Nanobody variants against a bacterial polymerase nucleotidyl transferase domain-containing protein

The target was a bacterial polymerase nucleotidyl transferase domain-containing protein.

Target sequence: MMQLSFRILLMTMRPSVALHARRYAVLAATQRFGVSNPRVFGSVLRGTDTEGSDLDLLVDAKPGTTLFDLGGLKDELEEALGITVDVLTPADLPAKFRAAVLAEARAI

Starting nanobody, numbered sequentially along the chain: EVQLVESGGGLVQPGRSLTLSCAASGFYSSNDIDGWYRQAPGKQRELVAAIFLVEWDYADSVKGRFTISRDNAKNSIYLQMNSLRPEDTALYYCARDVVRNGEIVYTYWGQGTQVTVSS

Structure prediction before any mutation:
Amino acid sequence: MMQLSFRILLMTMRPSVALHARRYAVLAATQRFGVSNPRVFGSVLRGTDTEGSDLDLLVDAKPGTTLFDLGGLKDELEEALGITVDVLTPADLPAKFRAAVLAEARAI
Amino acid sequence: EVQLVESGGGLVQPGRSLTLSCAASGFYSSNDIDGWYRQAPGKQRELVAAIFLVEWDYADSVKGRFTISRDNAKNSIYLQMNSLRPEDTALYYCARDVVRNGEIVYTYWGQGTQVTVSS
């Protein structure tokens, strides 16, 4: 009951609030999955996130990092934060928007 | 499978405003680009506005007059069209570009909604 209630509370929180509350867990998870340079972009960066928004993370993947590794990181972060998390690398970003996203993304 | 349904088109006088809506169903990836395109009779389809998360881009001819937005909770994309001109007359299409490895690999299209601005 307590774990479910905590997860429900996080699911209704703005992603920026959830990230602030669990920053260490996010950083630890990125290290465990072998990615670096975790940054936020999207609505969290701009302060326009609302309840139900996604947390958009940009990470640098080491050579050999697979879609399964990034999927595992996504799953762990969603469990830890109780919100939808999208994990992207620079190469995943659409070419048209890549430079803009990279220029404004900010380190966690 | 993604389906896109546009609405909000119609006949308006120059200088007036319209809001186009696009209801999307099916899978959404945060890596997708949503957009509005238009095609006037006898012309090629052209990009009007595109949105990727909170980043946007506009055709020069509509900058300052049109605004694209997205409501993730409703899986909906909007185009606010202000200060409409006769040259904005066209069939307007909602589109969702599927992106893999930074490249558009497929585009889903709606059926289109007609906007007519009579002078």

Every structure and effect on binding described here was computed, not measured, with an interface score deciding each comparison.

The first candidate, with phenylalanine in place of Ala50 in the binder's CDR2, was far inferior to the starting design by the score. Alanine had only grazed the target's Phe97, and with the ring present the binder could not be placed reliably. There was probably too little room for so large a side chain.

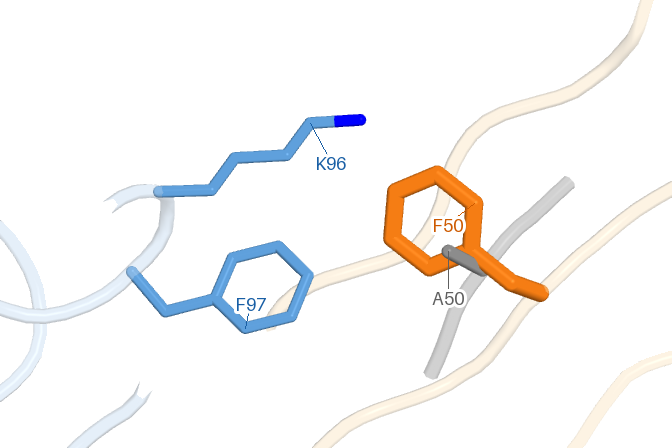
Phenylalanine in place of Ala50 near target Lys96 and Phe97, with the old side chain gray, the new one orange and target residues blue. Throughout, dashed lines are the polar contacts of just the one model drawn; the text goes by what most predictions agree on, which may be fewer bonds.

Serine in place of Phe52, also in CDR2, was predicted to destabilize the complex greatly. The phenylalanine had rested against target Leu93, Pro94, Phe97 and Val101, a hydrophobic patch that a small polar residue would cover poorly. No dependable binding geometry remained.

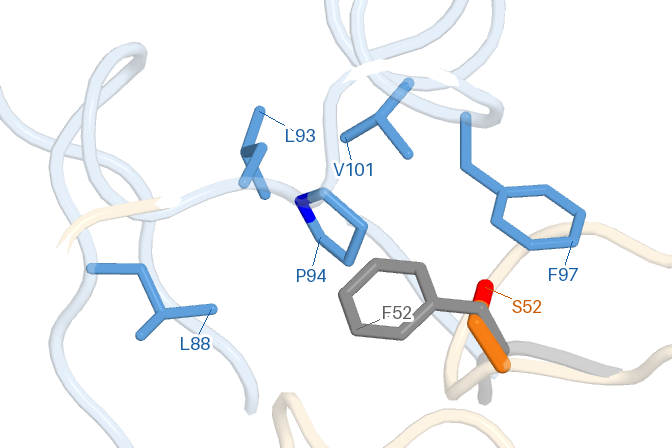
Serine in place of Phe52, overlaid on the earlier pose beside target Leu93, Pro94, Phe97 and Val101.

One candidate combined tryptophan in place of Asn31 (CDR1), glutamate in place of Val54 (CDR2) and tyrosine in place of Gly102 (CDR3). It was computed to be highly unfavorable, and its placement was uncertain. Asn31 had hydrogen-bonded to the backbone of target Asp92, Val54 had lain against target Gly42, Ser43 and Arg46, and Gly102 had formed backbone hydrogen bonds with target Ala91 and Ala95. No single edit could be blamed.

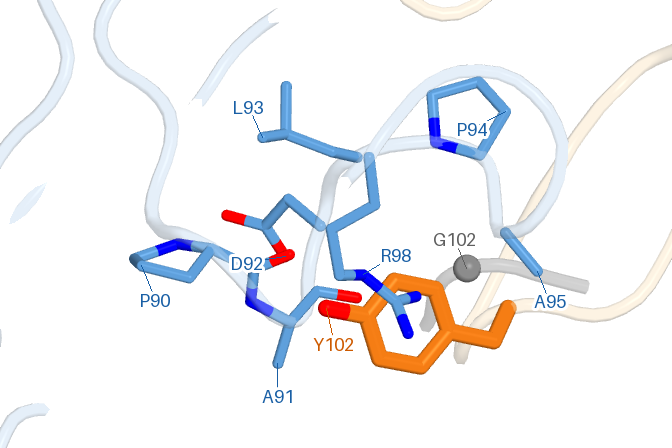
Tyrosine in place of Gly102, overlaid on the earlier pose near target Ala91, Ala95 and Arg98.

Threonine in place of Gly102, on its own, was predicted to weaken binding sharply, and the model settled on no clear complex. Glycine permits close approach and unusual backbone angles, so a branched side chain may have prevented the backbone pairing with target Ala91 and Ala95.

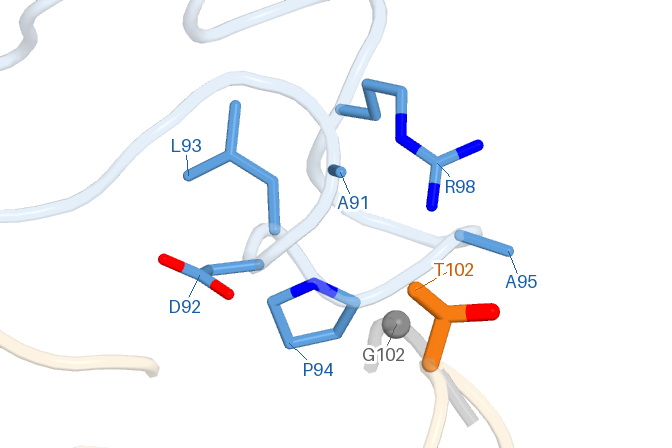
Threonine in place of Gly102 beside target Ala91 through Ala95.

Tyrosine in place of Leu53 and leucine in place of Val54, both in CDR2, came with phenylalanine in place of Gly102. By the score, this candidate was far inferior. Leu53 had contacted target Phe41 and Asp56, but the new contacts could not be determined. All three edits added bulk at the interface, making crowding a plausible cause.

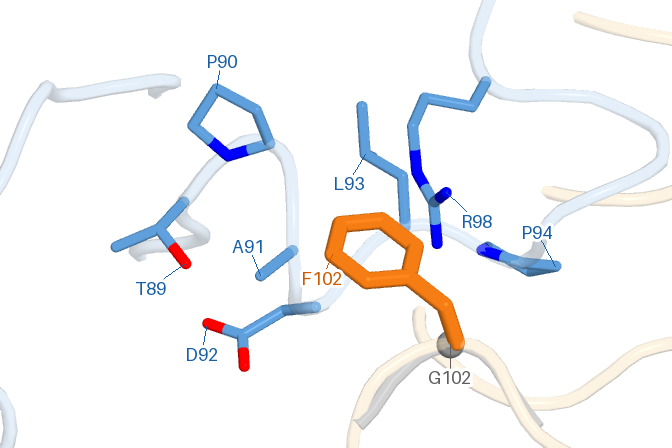
Phenylalanine in place of Gly102, overlaid on the earlier pose near target Thr89 through Pro94.

Together, tryptophan in place of Ala50, aspartate in place of Glu55 (CDR2) and isoleucine in place of Val99 (CDR3) were predicted to destabilize the complex severely. Glu55 had formed a salt bridge with target Arg46, and Val99 had leaned on target Pro94. No trustworthy arrangement emerged. Given the result for phenylalanine at position 50, the tryptophan was a reasonable suspect, though it was not tested alone.

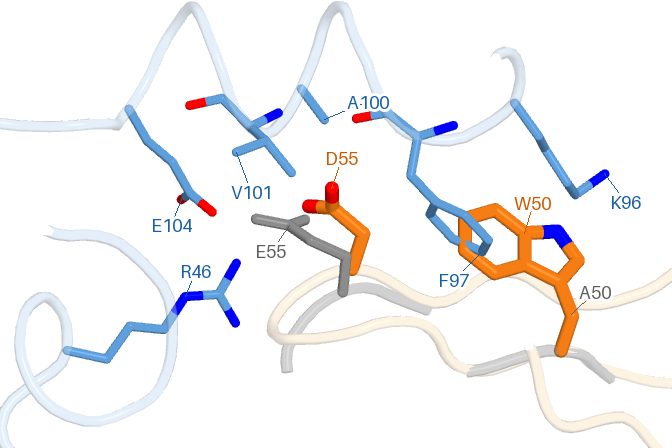
Aspartate in place of Glu55 and tryptophan in place of Ala50, overlaid on the earlier pose near target Arg46, Lys96 and Phe97.

Arginine in place of Asn31, valine in place of Ile51 (CDR2) and isoleucine in place of Gly102 were jointly computed to be very unfavorable. Ile51 had only brushed target Phe97, and the candidate's position on the target was unresolved. Isoleucine branches near the backbone as threonine does, so it may have caused the same difficulty at position 102. The starting sequence remained the working design.

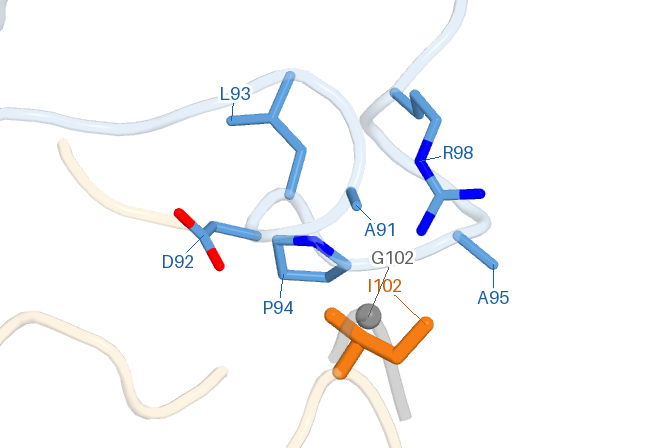
Isoleucine in place of Gly102 near target Ala91, Ala95 and Arg98.

Tyrosine in place of Glu55 was predicted to strengthen binding greatly. Glutamate had paired with target Arg46 and touched Phe97, but it also sat near the like charge of target Glu104. Tyrosine packed against the target's Phe41, Gly42, Arg46, Phe97, Val101 and Glu104, and hydrogen-bonded to Glu104 and the Gly42 backbone. Broader packing and relief of repulsion apparently outweighed the loss of the salt bridge and of some packing by binder Phe52, Leu53 and Trp56. This candidate became the working design.

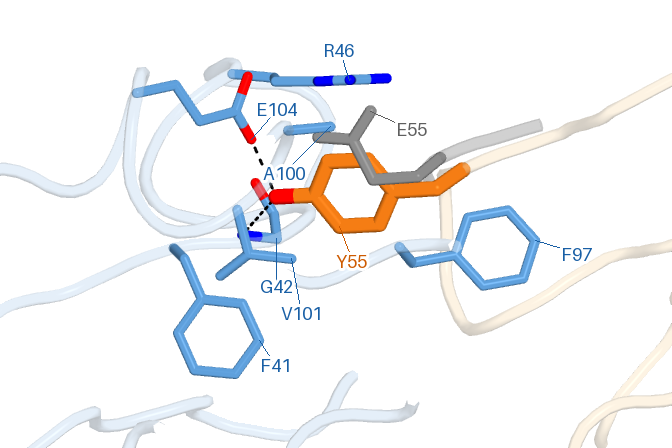
Tyrosine in place of Glu55 among target Phe41, Gly42, Arg46, Phe97, Val101 and Glu104.

With valine in place of Gly102, the binder was far inferior to the new working design by the score and had no reliable placement. As with threonine, branching probably interfered with the close backbone approach to target Ala91 and Ala95, even with binder Tyr55 present.

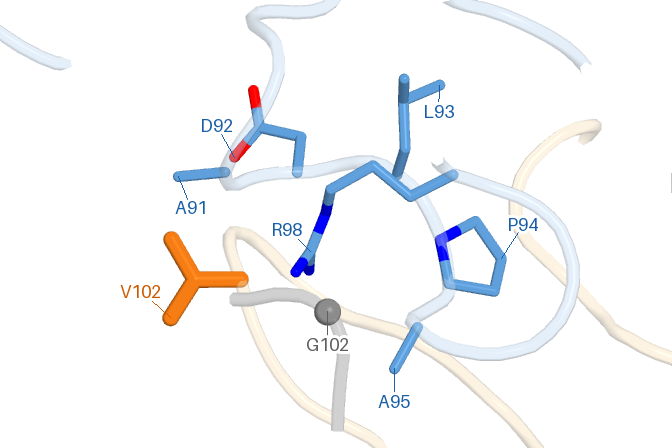
Valine in place of Gly102, overlaid on the earlier pose beside target Ala91 through Ala95.

Serine in place of Asn31 left predicted binding essentially unchanged and was not kept. In the working design, asparagine only skimmed target Leu88 and Pro94, and serine was similarly peripheral to target Asp92 and Pro94. Binder Ser30 gained packing against target Asp86 without evident benefit.

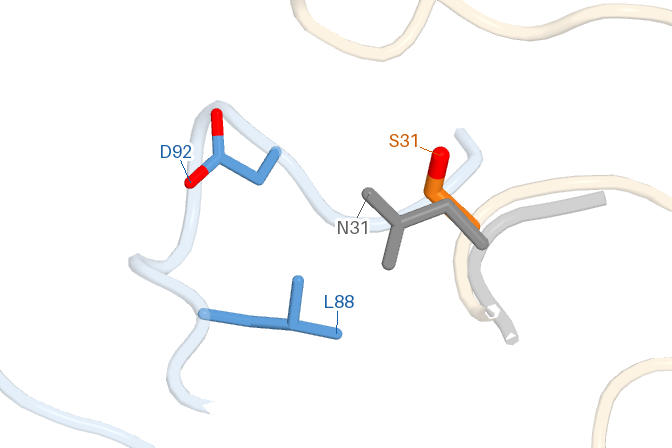
Serine in place of Asn31 near target Leu88 and Asp92.

Threonine in place of Trp56, in CDR2, was superior by the score and entered the working design. The tryptophan had made glancing contact with target Arg46 and Phe97, while threonine only grazed Phe97. The large ring seemed dispensable, but the contacts did not explain the gain.

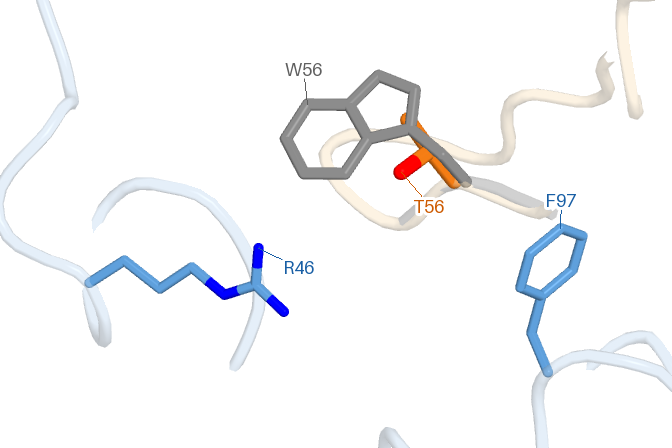
Threonine in place of Trp56 near target Arg46 and Phe97.

Valine in place of Asn31, serine in place of Ala50 and isoleucine in place of Leu53 were together predicted to stabilize the complex. Val31 packed against target Leu88, a hydrophobic neighbor that asparagine had hardly reached. Ser50 added a hydrogen bond to target Lys96, and Ile53 met target Phe41 and Asp56 as leucine had. This comparison did not separate their contributions, and all three were carried forward.

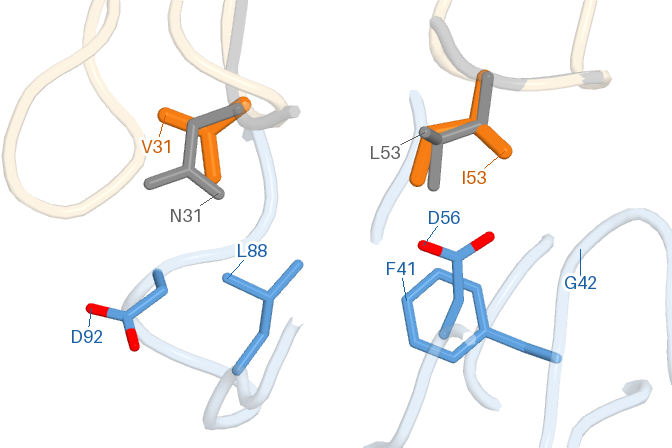
Isoleucine in place of Leu53 and valine in place of Asn31, with target Phe41, Asp56 and Leu88.

Tyrosine in place of Val54 was computed to be unfavorable. Valine had fitted against target Gly42, Ser43 and Arg46, with a backbone hydrogen bond to Arg46. Tyrosine hydrogen-bonded to Gly42 and Arg46 but gave up Ser43. Meanwhile, binder Ile53 lost contact with target Asp56, and binder Tyr55 lost its packing on target Phe41 and its hydrogen bond to Gly42. The ring probably displaced its neighbors at a cost that new packing elsewhere did not repay.

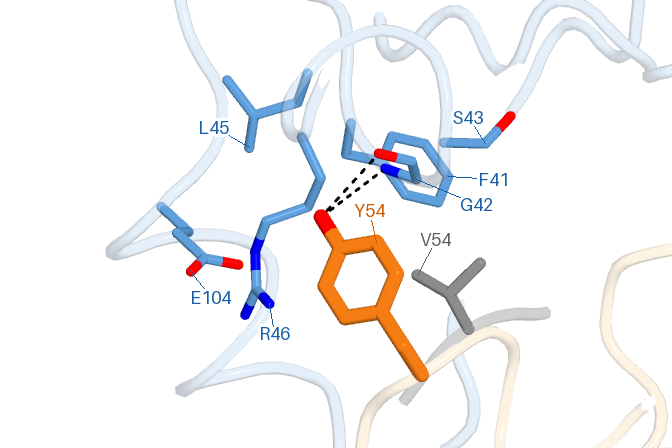
Tyrosine in place of Val54 beside target Gly42, Ser43 and Arg46.

Glutamate in place of Gly102 was predicted to weaken binding. It packed against target Arg98 and formed a salt bridge with it, but the backbone hydrogen bonds to target Ala91 and Ala95 disappeared. The penalty was milder than with threonine or valine, yet it suggested that the backbone pairing was worth more than the charge pair.

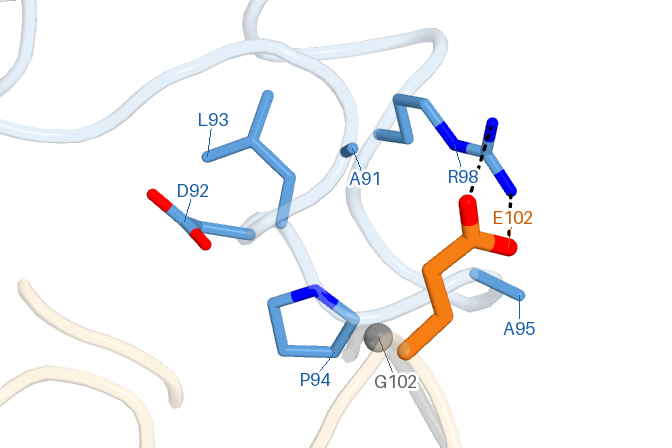
Glutamate in place of Gly102 with target Ala91, Ala95 and Arg98.

Leucine in place of Asp57, in CDR2, was about level by the score and was not adopted. Both residues lay against target Lys96 and Phe97, but leucine could not keep the salt bridge to Lys96. Added packing by binder Ile33 and Ser50 on the same target pair may have compensated.

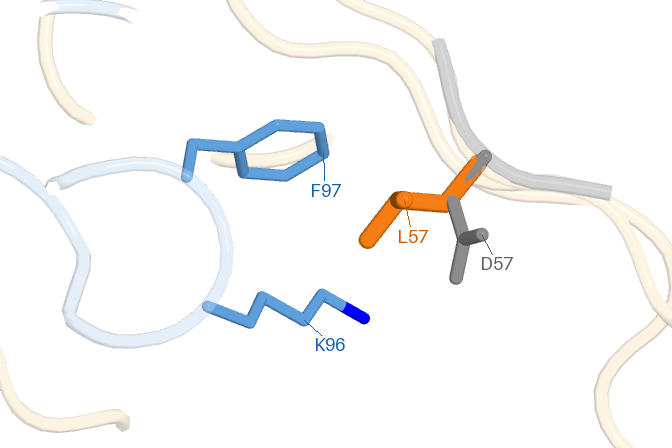
Leucine in place of Asp57 beside target Lys96 and Phe97.

Alanine in place of Ser50 was computed to be roughly neutral, so serine stayed. The hydrogen bond to target Lys96 gave way to a faint contact with Phe97. That bond therefore seemed to add little, and the earlier three-edit gain more likely came from binder Val31, Ile53 or both.

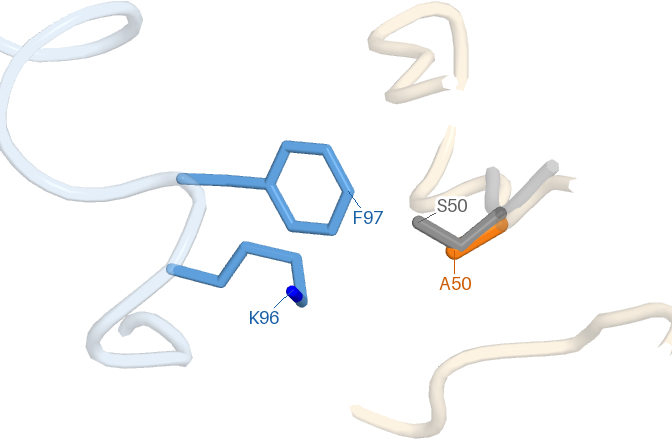
Alanine in place of Ser50 near target Lys96 and Phe97.

Phenylalanine in place of Ile53 was predicted to destabilize the complex greatly. It still contacted target Phe41 and Asp56, but binder Tyr55 lost its packing against target Phe41 and Gly42. Tyr55 now reached target Ala100, and binder Phe52 reached target Val101, suggesting that the larger residue had shifted CDR2 into a poorer fit.

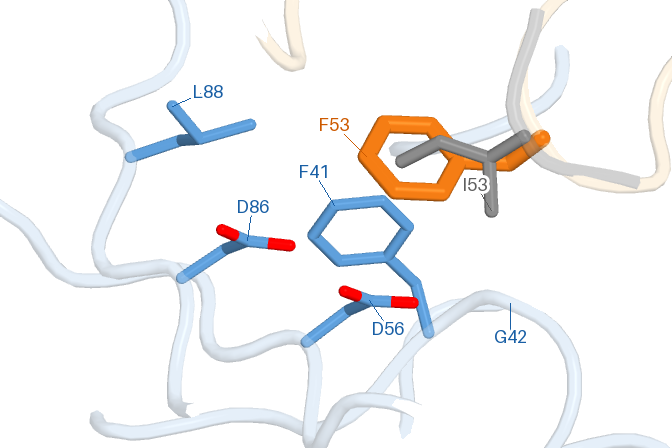
Phenylalanine in place of Ile53 near target Phe41, Gly42 and Asp56.

Asparagine in place of Ser30 and phenylalanine in place of Ile33, both in CDR1, were combined with arginine in place of Tyr55. The candidate was far inferior by the score and yielded no credible bound structure. Ser30 had touched target Asp86, and Ile33 had covered target Pro94 and Phe97. Arginine removed the aromatic ring at position 55 and may have been repelled by target Arg46, although the other edits could also have contributed.

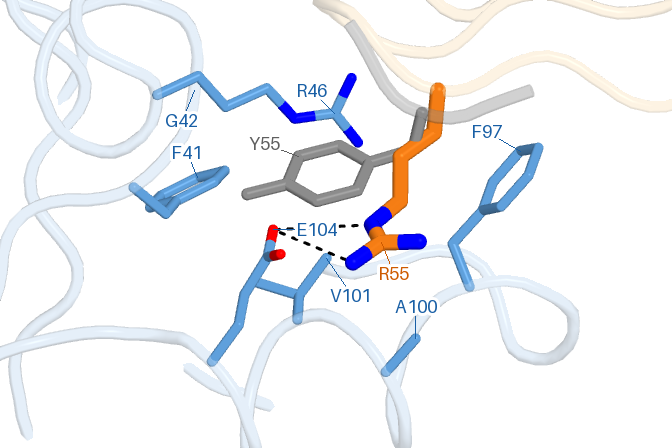
Arginine in place of Tyr55 among target Phe41, Arg46, Phe97 and Glu104.

The best design overall was far superior to the start by the score. It carried valine in place of Asn31, serine in place of Ala50, isoleucine in place of Leu53, tyrosine in place of Glu55 and threonine in place of Trp56, and its interface was predicted with confidence.

Final sequence: EVQLVESGGGLVQPGRSLTLSCAASGFYSSVDIDGWYRQAPGKQRELVASIFIVYTDYADSVKGRFTISRDNAKNSIYLQMNSLRPEDTALYYCARDVVRNGEIVYTYWGQGTQVTVSS

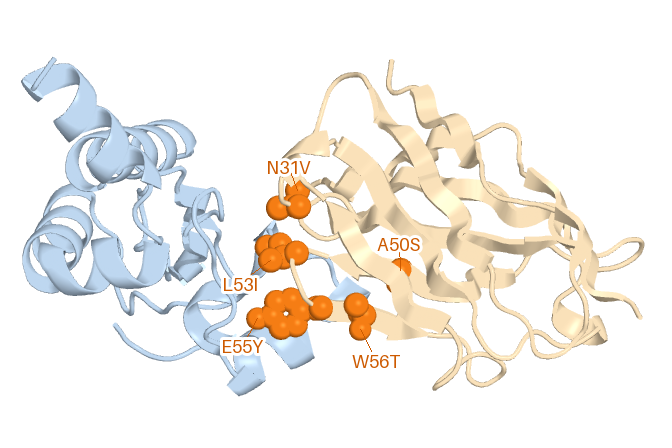
The whole final complex, with the target pale blue, the binder pale orange and side chains that differ from the start as orange spheres.

Against this target, the predictions favored an interface carried mainly by CDR2. Tyrosine at binder position 55 gave the clearest gain, spanning target Phe41 and Phe97 while hydrogen-bonding to Gly42 and Glu104. Binder Phe52, accompanied by Ile33 and Val99, supplied hydrophobic cover around target Pro94. In CDR3, the predictions favored glycine at position 102, whose backbone paired with target Ala91 and Ala95.

Elsewhere on the binder, they favored modest aliphatic residues at positions 53 and 54, alanine or serine at 50, threonine over tryptophan at 56 and possibly valine at 31, while position 57 accepted aspartate or leucine. They disfavored aromatic rings at 50, 53 and 54, a small polar residue at 52, and every replacement tried for Gly102.